The starting design was a 64-residue minibinder that laid a short strand along a strand of its target and rested two helices against a neighbouring target helix. That target was RsmD, a 16S rRNA (guanine(966)-N(2))-methyltransferase from Actinomycetota.

The target sequence: MLRIIAGAAKGRQLATPEGRRTRPTSERAREALFSAVESEIGPWTGRRFLDLYCGSGAVGLEAVSRGAAEVHLVESDAKAAAVVRRNLQILGAVAADAHLNVMKASVYASRASGAFDVVFADPPYDTADDALAEVLLCLRRVGAIESGTLVVIERSSHDPSWSWPAGIEAISNRTYGEARFWYGRGTGEDAA

The starting binder: LLPGGTLDVEDPDAEENIRRALRESPGNPADSAFLAALLPRFLRERREWEAEVRATGRPPPPRR

Computed backbone of the complex, before any changes:
């Protein structure tokens, strides 16, 4: 059961992709995620949010509902993308500034335009750390992650550690059941 | 339609991924309508991309 927790679309129920591979991400975990994000960024007004492995779009659409000014949703599977499109329709005018990109995260990261205030990445748990780190480095290279960007990744709580790639400094991490959220912040480049 | 969003026309697996999704999602009219619109858009954009590669010898630059 997947629903919007807060904001203009509070209580709306979202469709999930057929195929039973949704993780049991709890509503409590999403609430905690957004509480932590809001503590770091303050108000949503004018904020740009990237949901880089969006699945059903639940995280990105939560940001939409809470008032993010622009949200990009990235999903490479066409069947999952159709579900995201349906969820955009469920939200109606509230989702006017949510944009679906049907492509691999690595491809989006090489082409992204404009900096984000928040980047969220929840790849499949079996995604190698180096593969995810490379996607984040691509986002840094194109300027999508810049100084001050909050970067959040979701990994399995069973993973022993996560190391941020160059240009992103660790803030914290927090475990909720089977999920661990790692929070980092983009840094400016030192004069070399 | 993908307002503000894009497709990856260079992905060799994308056409079959879309066609498979059309075959496997007959029960939801909104999903079927989206996929039915997505396929011709993908094919048109890929054809435009192929024509540009043929004319210039290299892929077009990404759109902003």
């Amino acid at each position: 059961m997947l629903r919007i927790i807060a904001g203009a679309a509070k209580g709306r129920q979202l469709a999930t992709p057929e195929g039973r591979r949704t993780r049991p991400t709890s509503e409590r975990a999403r609430e905690a995620l957004f509480s932590a994000v809001e503590s770091e960024i303050g108000p949503w007004t004018g904020r740009r949010f990237l949901d880089l492995y969006c699945g059903s779009g639940a995280v990105g659409l939560e940001a939409v509902s809470r008032g993010a000014a622009e949200v990009h949703l990235v999903e490479s599977d066409a069947k999952a993308a159709a579900v995201v499109r349906r969820n955009l329709q469920i939200l109606g005018a509230v989702a006017a500034d949510a944009h679906l990109n049907v492509m691999k995260a690595s491809v989006y990261a090489s082409r992204a335009s404009g900096a984000f205030d928040v980047v969220f990445a929840d790849p499949p748990y079996d995604t190698a750390d180096d593969a995810l780190a490379e996607v984040l480095l691509c986002l840094r290279r194109v300027g999508a992650i810049e100084s001050g960007t909050l970067v959040v990744i979701e990994r399995s709580s069973h993973d022993p550690s996560w190391s941020w790639p160059a240009g992103i400094e660790a803030i914290s991490n927090r475990t909720y059941g089977e999920a661990r959220f790692w929070y980092g912040r983009g840094t400016g480049e030192d004069a070399a | 339609l993908l307002p503000g969003g894009t497709l990856d026309v260079e992905d060799p697996d994308a056409e079959e991924n879309i066609r498979r999704a059309l075959r496997e999602s007959p029960g939801n009219p909104a999903d079927s309508a989206f996929l039915a619109a997505l396929l011709p858009r993908f094919l048109r954009e890929r054809r435009e991309w192929e024509a540009e590669v043929r004319a210039t010898g290299r892929p077009p630059p990404p759109r902003r």

Every structure and outcome here came from computing and comparing complexes, and none was measured. On the binder's strand, Thr6 and Leu7 met target Val102, while Asp8 and nearby Glu10 formed salt bridges with target Arg111. The binder's first helix lay over target Ala78 and Lys79, and its second reached target Ala82, Arg85 and Arg86. Each trial made one or more swaps in the parent, meaning the best design so far, and was judged against it.

The first trial, Leu35→Glu, seemed to hurt predicted binding badly. Leu35, on the binder's second helix, had rested on target Ala78 and Ala82, and with glutamate there the binder could not be placed reliably. Two alanine methyl groups offer nothing to a carboxylate, so the likely cost was pushing a charge onto a nonpolar patch.

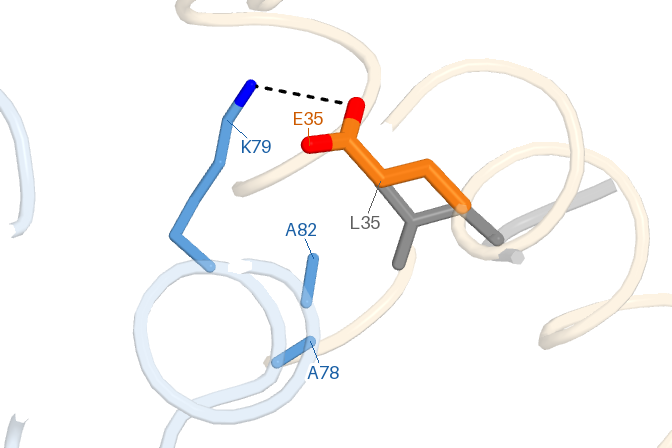
Leu35→Glu, with the old side chain gray, the new one orange, and target Ala78, Lys79 and Ala82 blue. The close-ups each come from a single predicted structure, whose polar contacts are dashed; the text counts only contacts that most of the models share.

Within the binder, the Phe34→Ser swap decreased predicted affinity. The ring, one position earlier on the same helix, had covered target Ala81, Ala82 and Arg85. The variant had no dependable placement, but a small, polar serine presumably left that surface uncovered.

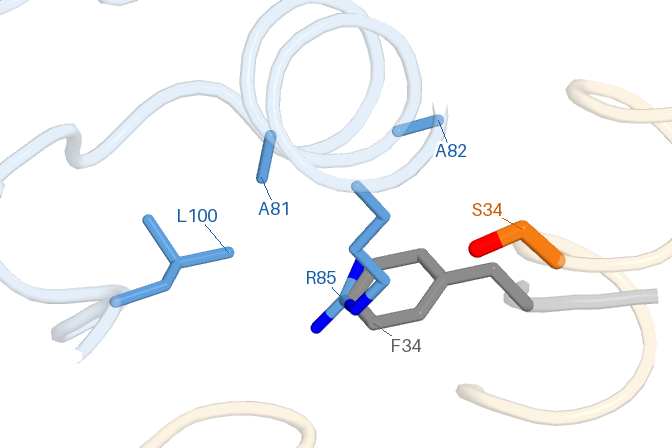
Phe34→Ser beside target Ala81, Ala82, Arg85 and Leu100.

What Glu24→Trp + Leu35→Lys did, basically, was sharply reduce modelled binding. The pair removed the first helix's salt bridge to target Lys79 and again put a charge where leucine had met the alanines. No clear arrangement emerged. Together with the first trial, this suggested that position 35 disliked either charge, although the tryptophan may have shared the blame.

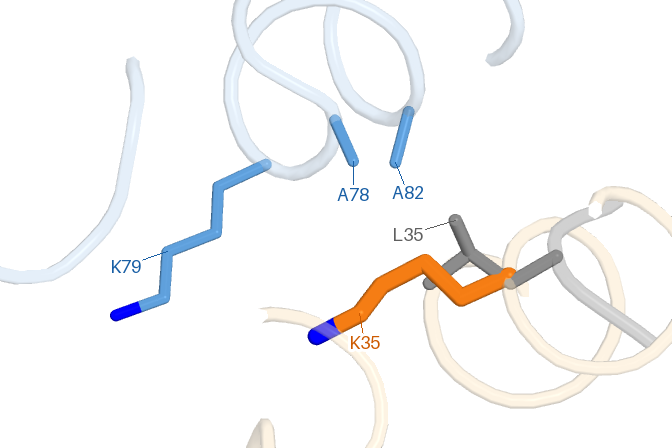
Leu35→Lys beside target Ala78, Lys79 and Ala82.

With Gly4→Met + Asp8→Glu, the complex was expected to form less readily. In the binder's opening loop, Gly4 had only grazed the target, whereas Asp8 had lain against target Met103 and Val107 and paired with Arg111. Glutamate kept the charge but lengthened its reach, and methionine added bulk to the loop. The resulting structure was too uncertain to show which mattered.

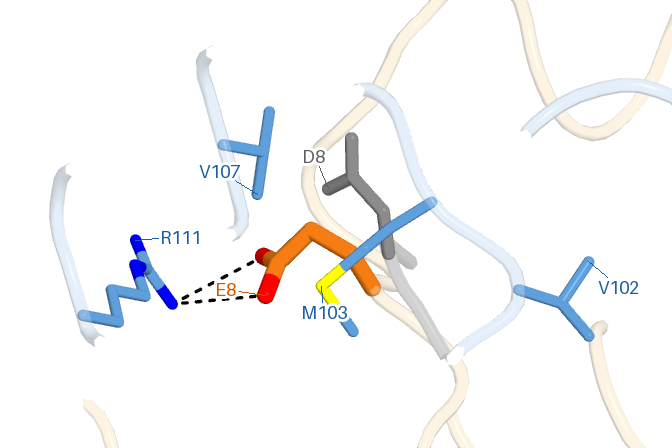
Asp8→Glu among target Val102, Met103, Val107 and Arg111.

Next came Glu10→Gln, and the predicted call was essentially no change in binding. This binder loop residue went from a salt bridge with target Arg111 to a glancing contact. The bridge appeared dispensable, perhaps because binder Asp8 already offered that arginine a partner. The parent stayed as it was.

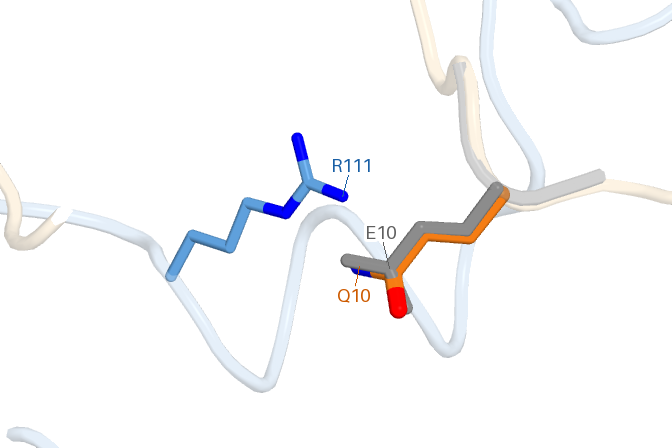
Glu10→Gln next to target Arg111.

In the following trial, Thr6→Glu was predicted to leave binding about the same, and it was not kept. The binder's strand retained its backbone hydrogen bonds to target Asn101 and Val102, and the glutamate added a salt bridge to Arg111. Exposed charges are already well satisfied by water, which may be why the extra pair brought no clear gain.

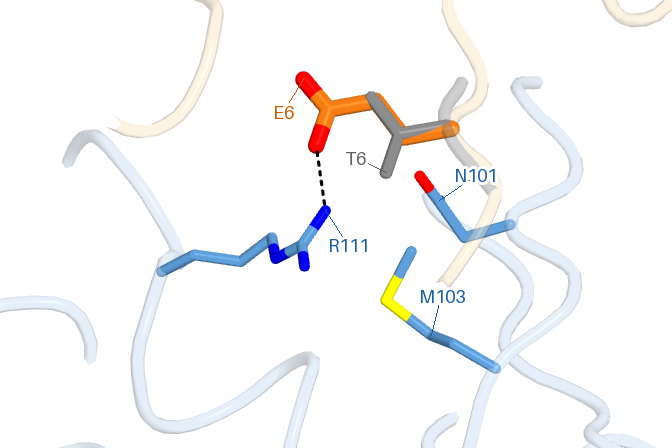
Thr6→Glu with target Asn101, Met103 and Arg111.

A quick pass on Asn17→Asp suggested that it hurt computed binding. From the binder's first helix, Asn17 had hydrogen-bonded to target Asp77 and the backbone of Ala78. Aspartate has nearly the same shape, but it lacks the amide's hydrogen-bond donor and would bring a negative charge near Asp77. That explanation remained an inference, since the variant's position was unresolved.

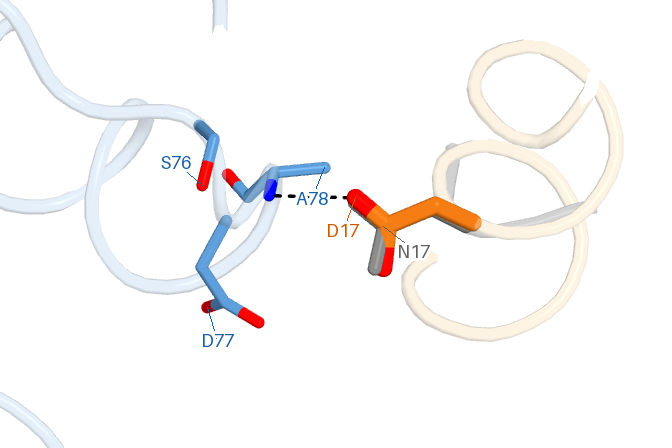
Asn17→Asp near target Ser76, Asp77 and Ala78.

In the binder's opening loop, Pro3→Arg increased predicted affinity. Proline had offered just a backbone hydrogen bond to target His99. Arginine kept it, leaned on target Leu88, and hydrogen-bonded to the backbones of Leu88 and Ala95, while binder Leu2 gained a backbone pairing with target Leu100. A long side chain donating to backbone carbonyls apparently outweighed the like charge of nearby target Arg85. This design became the parent.

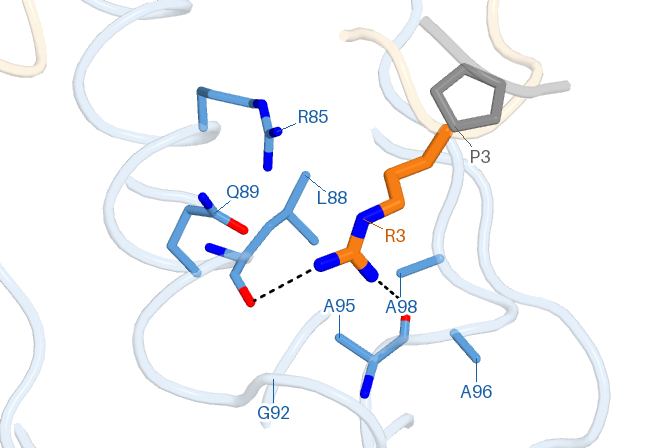
Pro3→Arg amid target residues including Arg85, Leu88 and Ala95.

The effect of Thr6→Phe + Leu7→Val was a large drop in predicted binding. In the parent's strand, Thr6 had paired with the backbones of target Leu100 and Val102 and hydrogen-bonded to Asn101, while Leu7 sat against Val102. The variant found no convincing fit. Because glutamate had been tolerated at position 6, ring bulk or valine's shorter reach seemed likelier causes than losing threonine itself, though neither was tested alone.

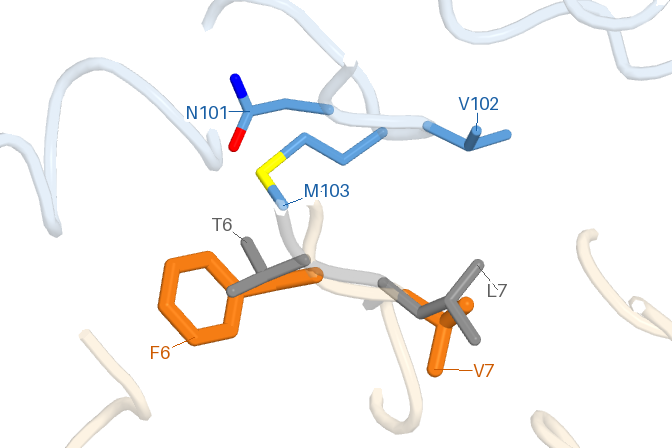
Thr6→Phe + Leu7→Val opposite target Asn101, Val102 and Met103.

When the binder took on Leu2→Met + Ile18→Met, its complex was predicted to form less readily. Position 2 traded its packing and backbone bond at target Leu100 for contact with Val102, and Met18 sat more fully on target Ala78 than isoleucine had. Binder Asp11 gained a salt bridge to target Lys104, but binder Arg3 let go of target Leu88 and binder Thr6 lost a backbone bond to target Asn101. The losses along the loop and strand plausibly counted for more.

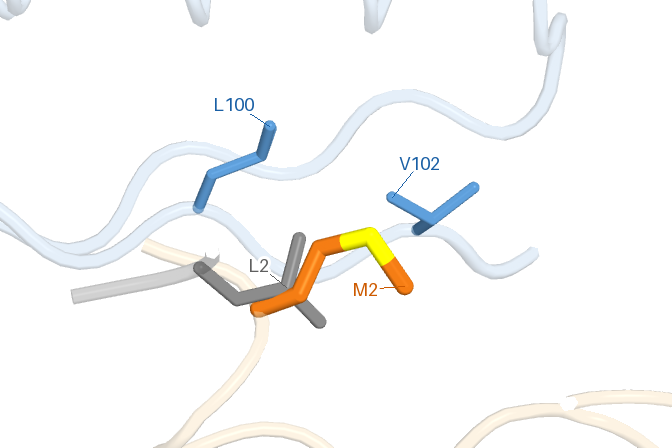
Leu2→Met beside target Leu100 and Val102.

For Glu24→Gln + Phe34→Tyr, the predicted call was reduced binding. Glutamine gave up the salt bridge to target Lys79, and tyrosine still covered target Ala81, Ala82 and Arg85 but no longer reached Leu100. The binder shifted, gaining a backbone bond from its Leu7 to target Arg111 while its first two residues lost their holds on target Arg85 and Leu100. Either the added hydroxyl or the missing charge could have prompted the move.

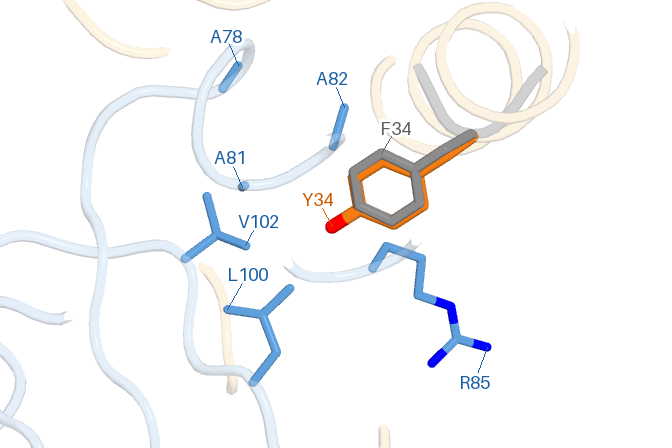
Phe34→Tyr with target residues including Ala81, Ala82, Arg85 and Leu100.

In the next comparison, Arg3→Gln + Phe34→Gln was predicted to weaken binding greatly. One swap shortened the side chain that had reached target Leu88 and Ala95, and the other put a polar amide where the ring had covered the target helix. Disturbing both sites probably explained why no trustworthy complex emerged, but their shares could not be separated.

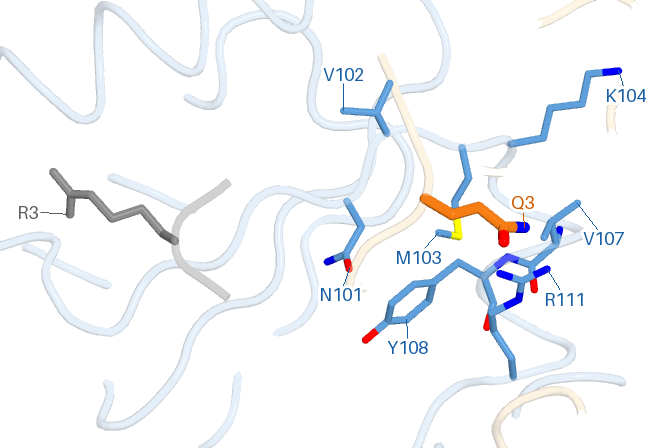
Arg3→Gln, with the variant overlaid on the parent's pose and target residues including Asn101, Met103, Tyr108 and Arg111 drawn.

On to Leu1→Gln + Arg3→Pro, which appeared to hurt modelled binding. Neither new residue kept a steady hold, so the backbone bond from binder Leu1 to target Arg85 went, along with all the arginine's contacts. Binder Leu2 and Thr6 also lost hydrogen bonds to the target strand, and a new bridge from binder Asp11 to target Lys104 did not compensate. This fitted the earlier gain from arginine, although position 1 had changed too.

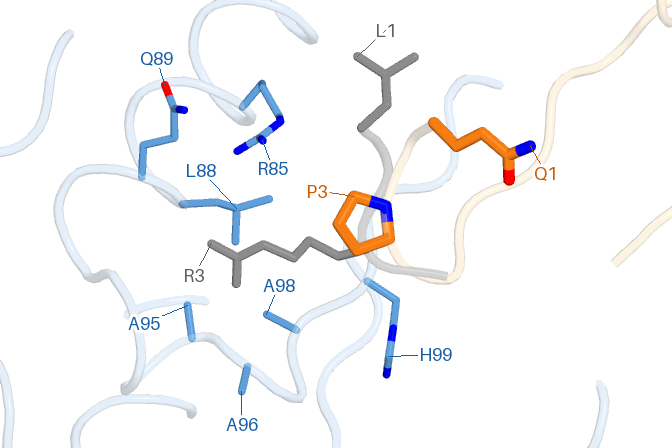
Leu1→Gln + Arg3→Pro near target Arg85, Leu88, Ala95 and His99.

Within the binder's strand, Gly5→Val + Leu7→Ile raised predicted affinity. Valine settled on target Leu100, which glycine had only brushed, and isoleucine kept the contact with target Val102. Binder Gly4 took over from Leu2 in backbone pairing with Leu100, binder Thr6 met target Met103, and binder Asn17 bonded to the backbone of target Ser76. Binder Arg3 also no longer sat close to target Arg85. Beta-branched residues favor strands, so the pair may have steadied this edge as well as adding packing. Both swaps entered the parent.

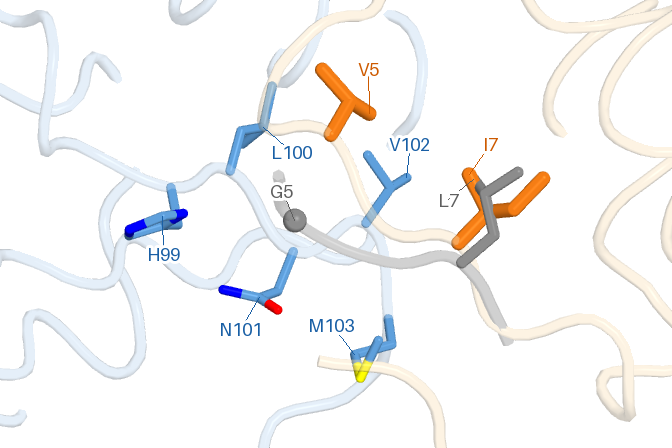
Gly5→Val + Leu7→Ile along target His99 through Met103.

What Val5→Ile + Asp8→Gln did was cut computed binding severely. Isoleucine still touched target Leu100, and glutamine kept the backbone pairing with target Val102 while lying against Met103 and Val107, but the salt bridge to Arg111 vanished. The binder's first helix also lost contacts with target Ala78 and Ser76, although binder Asp11 paired with target Lys104. The missing charge was a reasonable suspect, as was extra bulk at position 5.

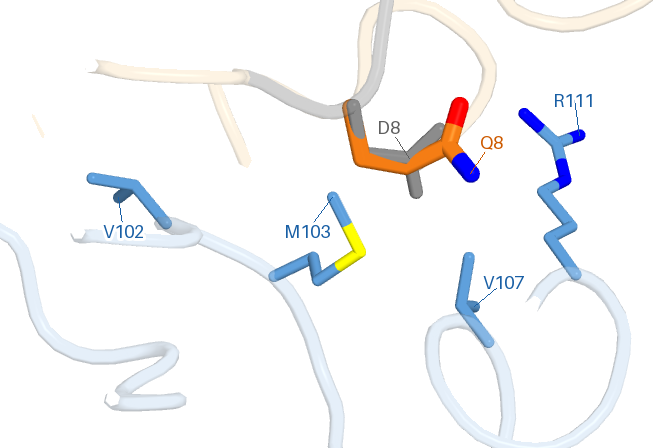
Asp8→Gln among target Val102, Met103, Val107 and Arg111.

After Glu24→Arg + Phe34→Met, the complex was expected to form less readily. Position 24 lost its backbone hydrogen bond to target Lys79 and now carried the same charge as that lysine. Methionine still lay on target Ala82 and Arg85 but missed Ala81. A flexible chain may have covered this patch less well than a flat ring, though the charge reversal could also have contributed.

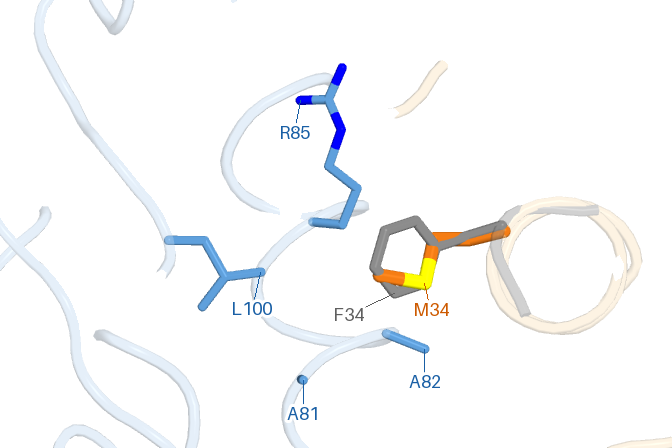
Phe34→Met beside target Ala81, Ala82, Arg85 and Leu100.

Then came Gly4→Asn + Pro26→Glu, and the predicted call was enhanced binding. Asparagine preserved glycine's backbone pairing with target Leu100, rested against His99, and added hydrogen bonds to the backbones of target Ala96 and Ala98. Position 26, in a binder loop, had no lasting target contact before or after. The contacts pointed toward asparagine, but an indirect effect of glutamate could not be excluded. Both swaps were kept.

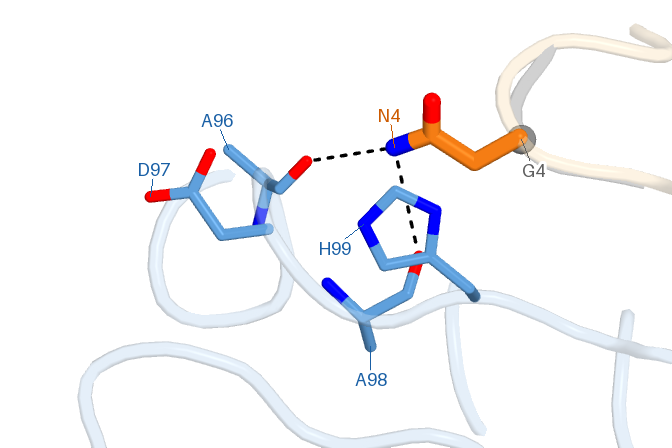
Gly4→Asn with target Ala96, Asp97, Ala98 and His99.

That design was the best overall. It carried Pro3→Arg + Gly4→Asn + Gly5→Val + Leu7→Ile + Pro26→Glu, had a confidently modelled interface, and was predicted to bind far better than the start.

The final binder: LLRNVTIDVEDPDAEENIRRALRESEGNPADSAFLAALLPRFLRERREWEAEVRATGRPPPPRR

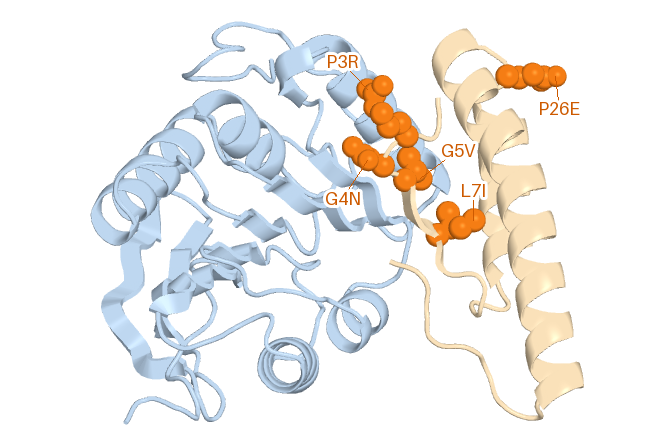
The final complex, with the target pale blue, the binder pale orange, and side chains that differ from the start as orange spheres.

So what did this target want from a binder? The predictions favored a backbone running through binder positions 4 to 8 that paired with target Leu100 and Val102, supported by valine at 5 and isoleucine at 7. Just before the strand, they favored side chains able to donate hydrogen bonds to the target backbone, namely asparagine at 4 and arginine at 3, although the arginine was no longer among the final design's main contacts.

Against the target helix, they favored phenylalanine at 34 and leucine at 35 over the alanine patch, with a neutral amide at 17. Acidic binder residues at 8, 24 and 31 faced target Arg111, Lys79 and Arg86, respectively, though none was tested alone. Salt bridges were a poor guide by themselves, since losing one at position 10 or adding one at 6 changed little.

The clearest things to avoid were a charge at 35, a small polar residue at 34 and an acid at 17. Paired swaps also cautioned, less directly, against other replacements for the binder's Phe34, a bulky ring at 6, and giving up its Asp8 or Glu24.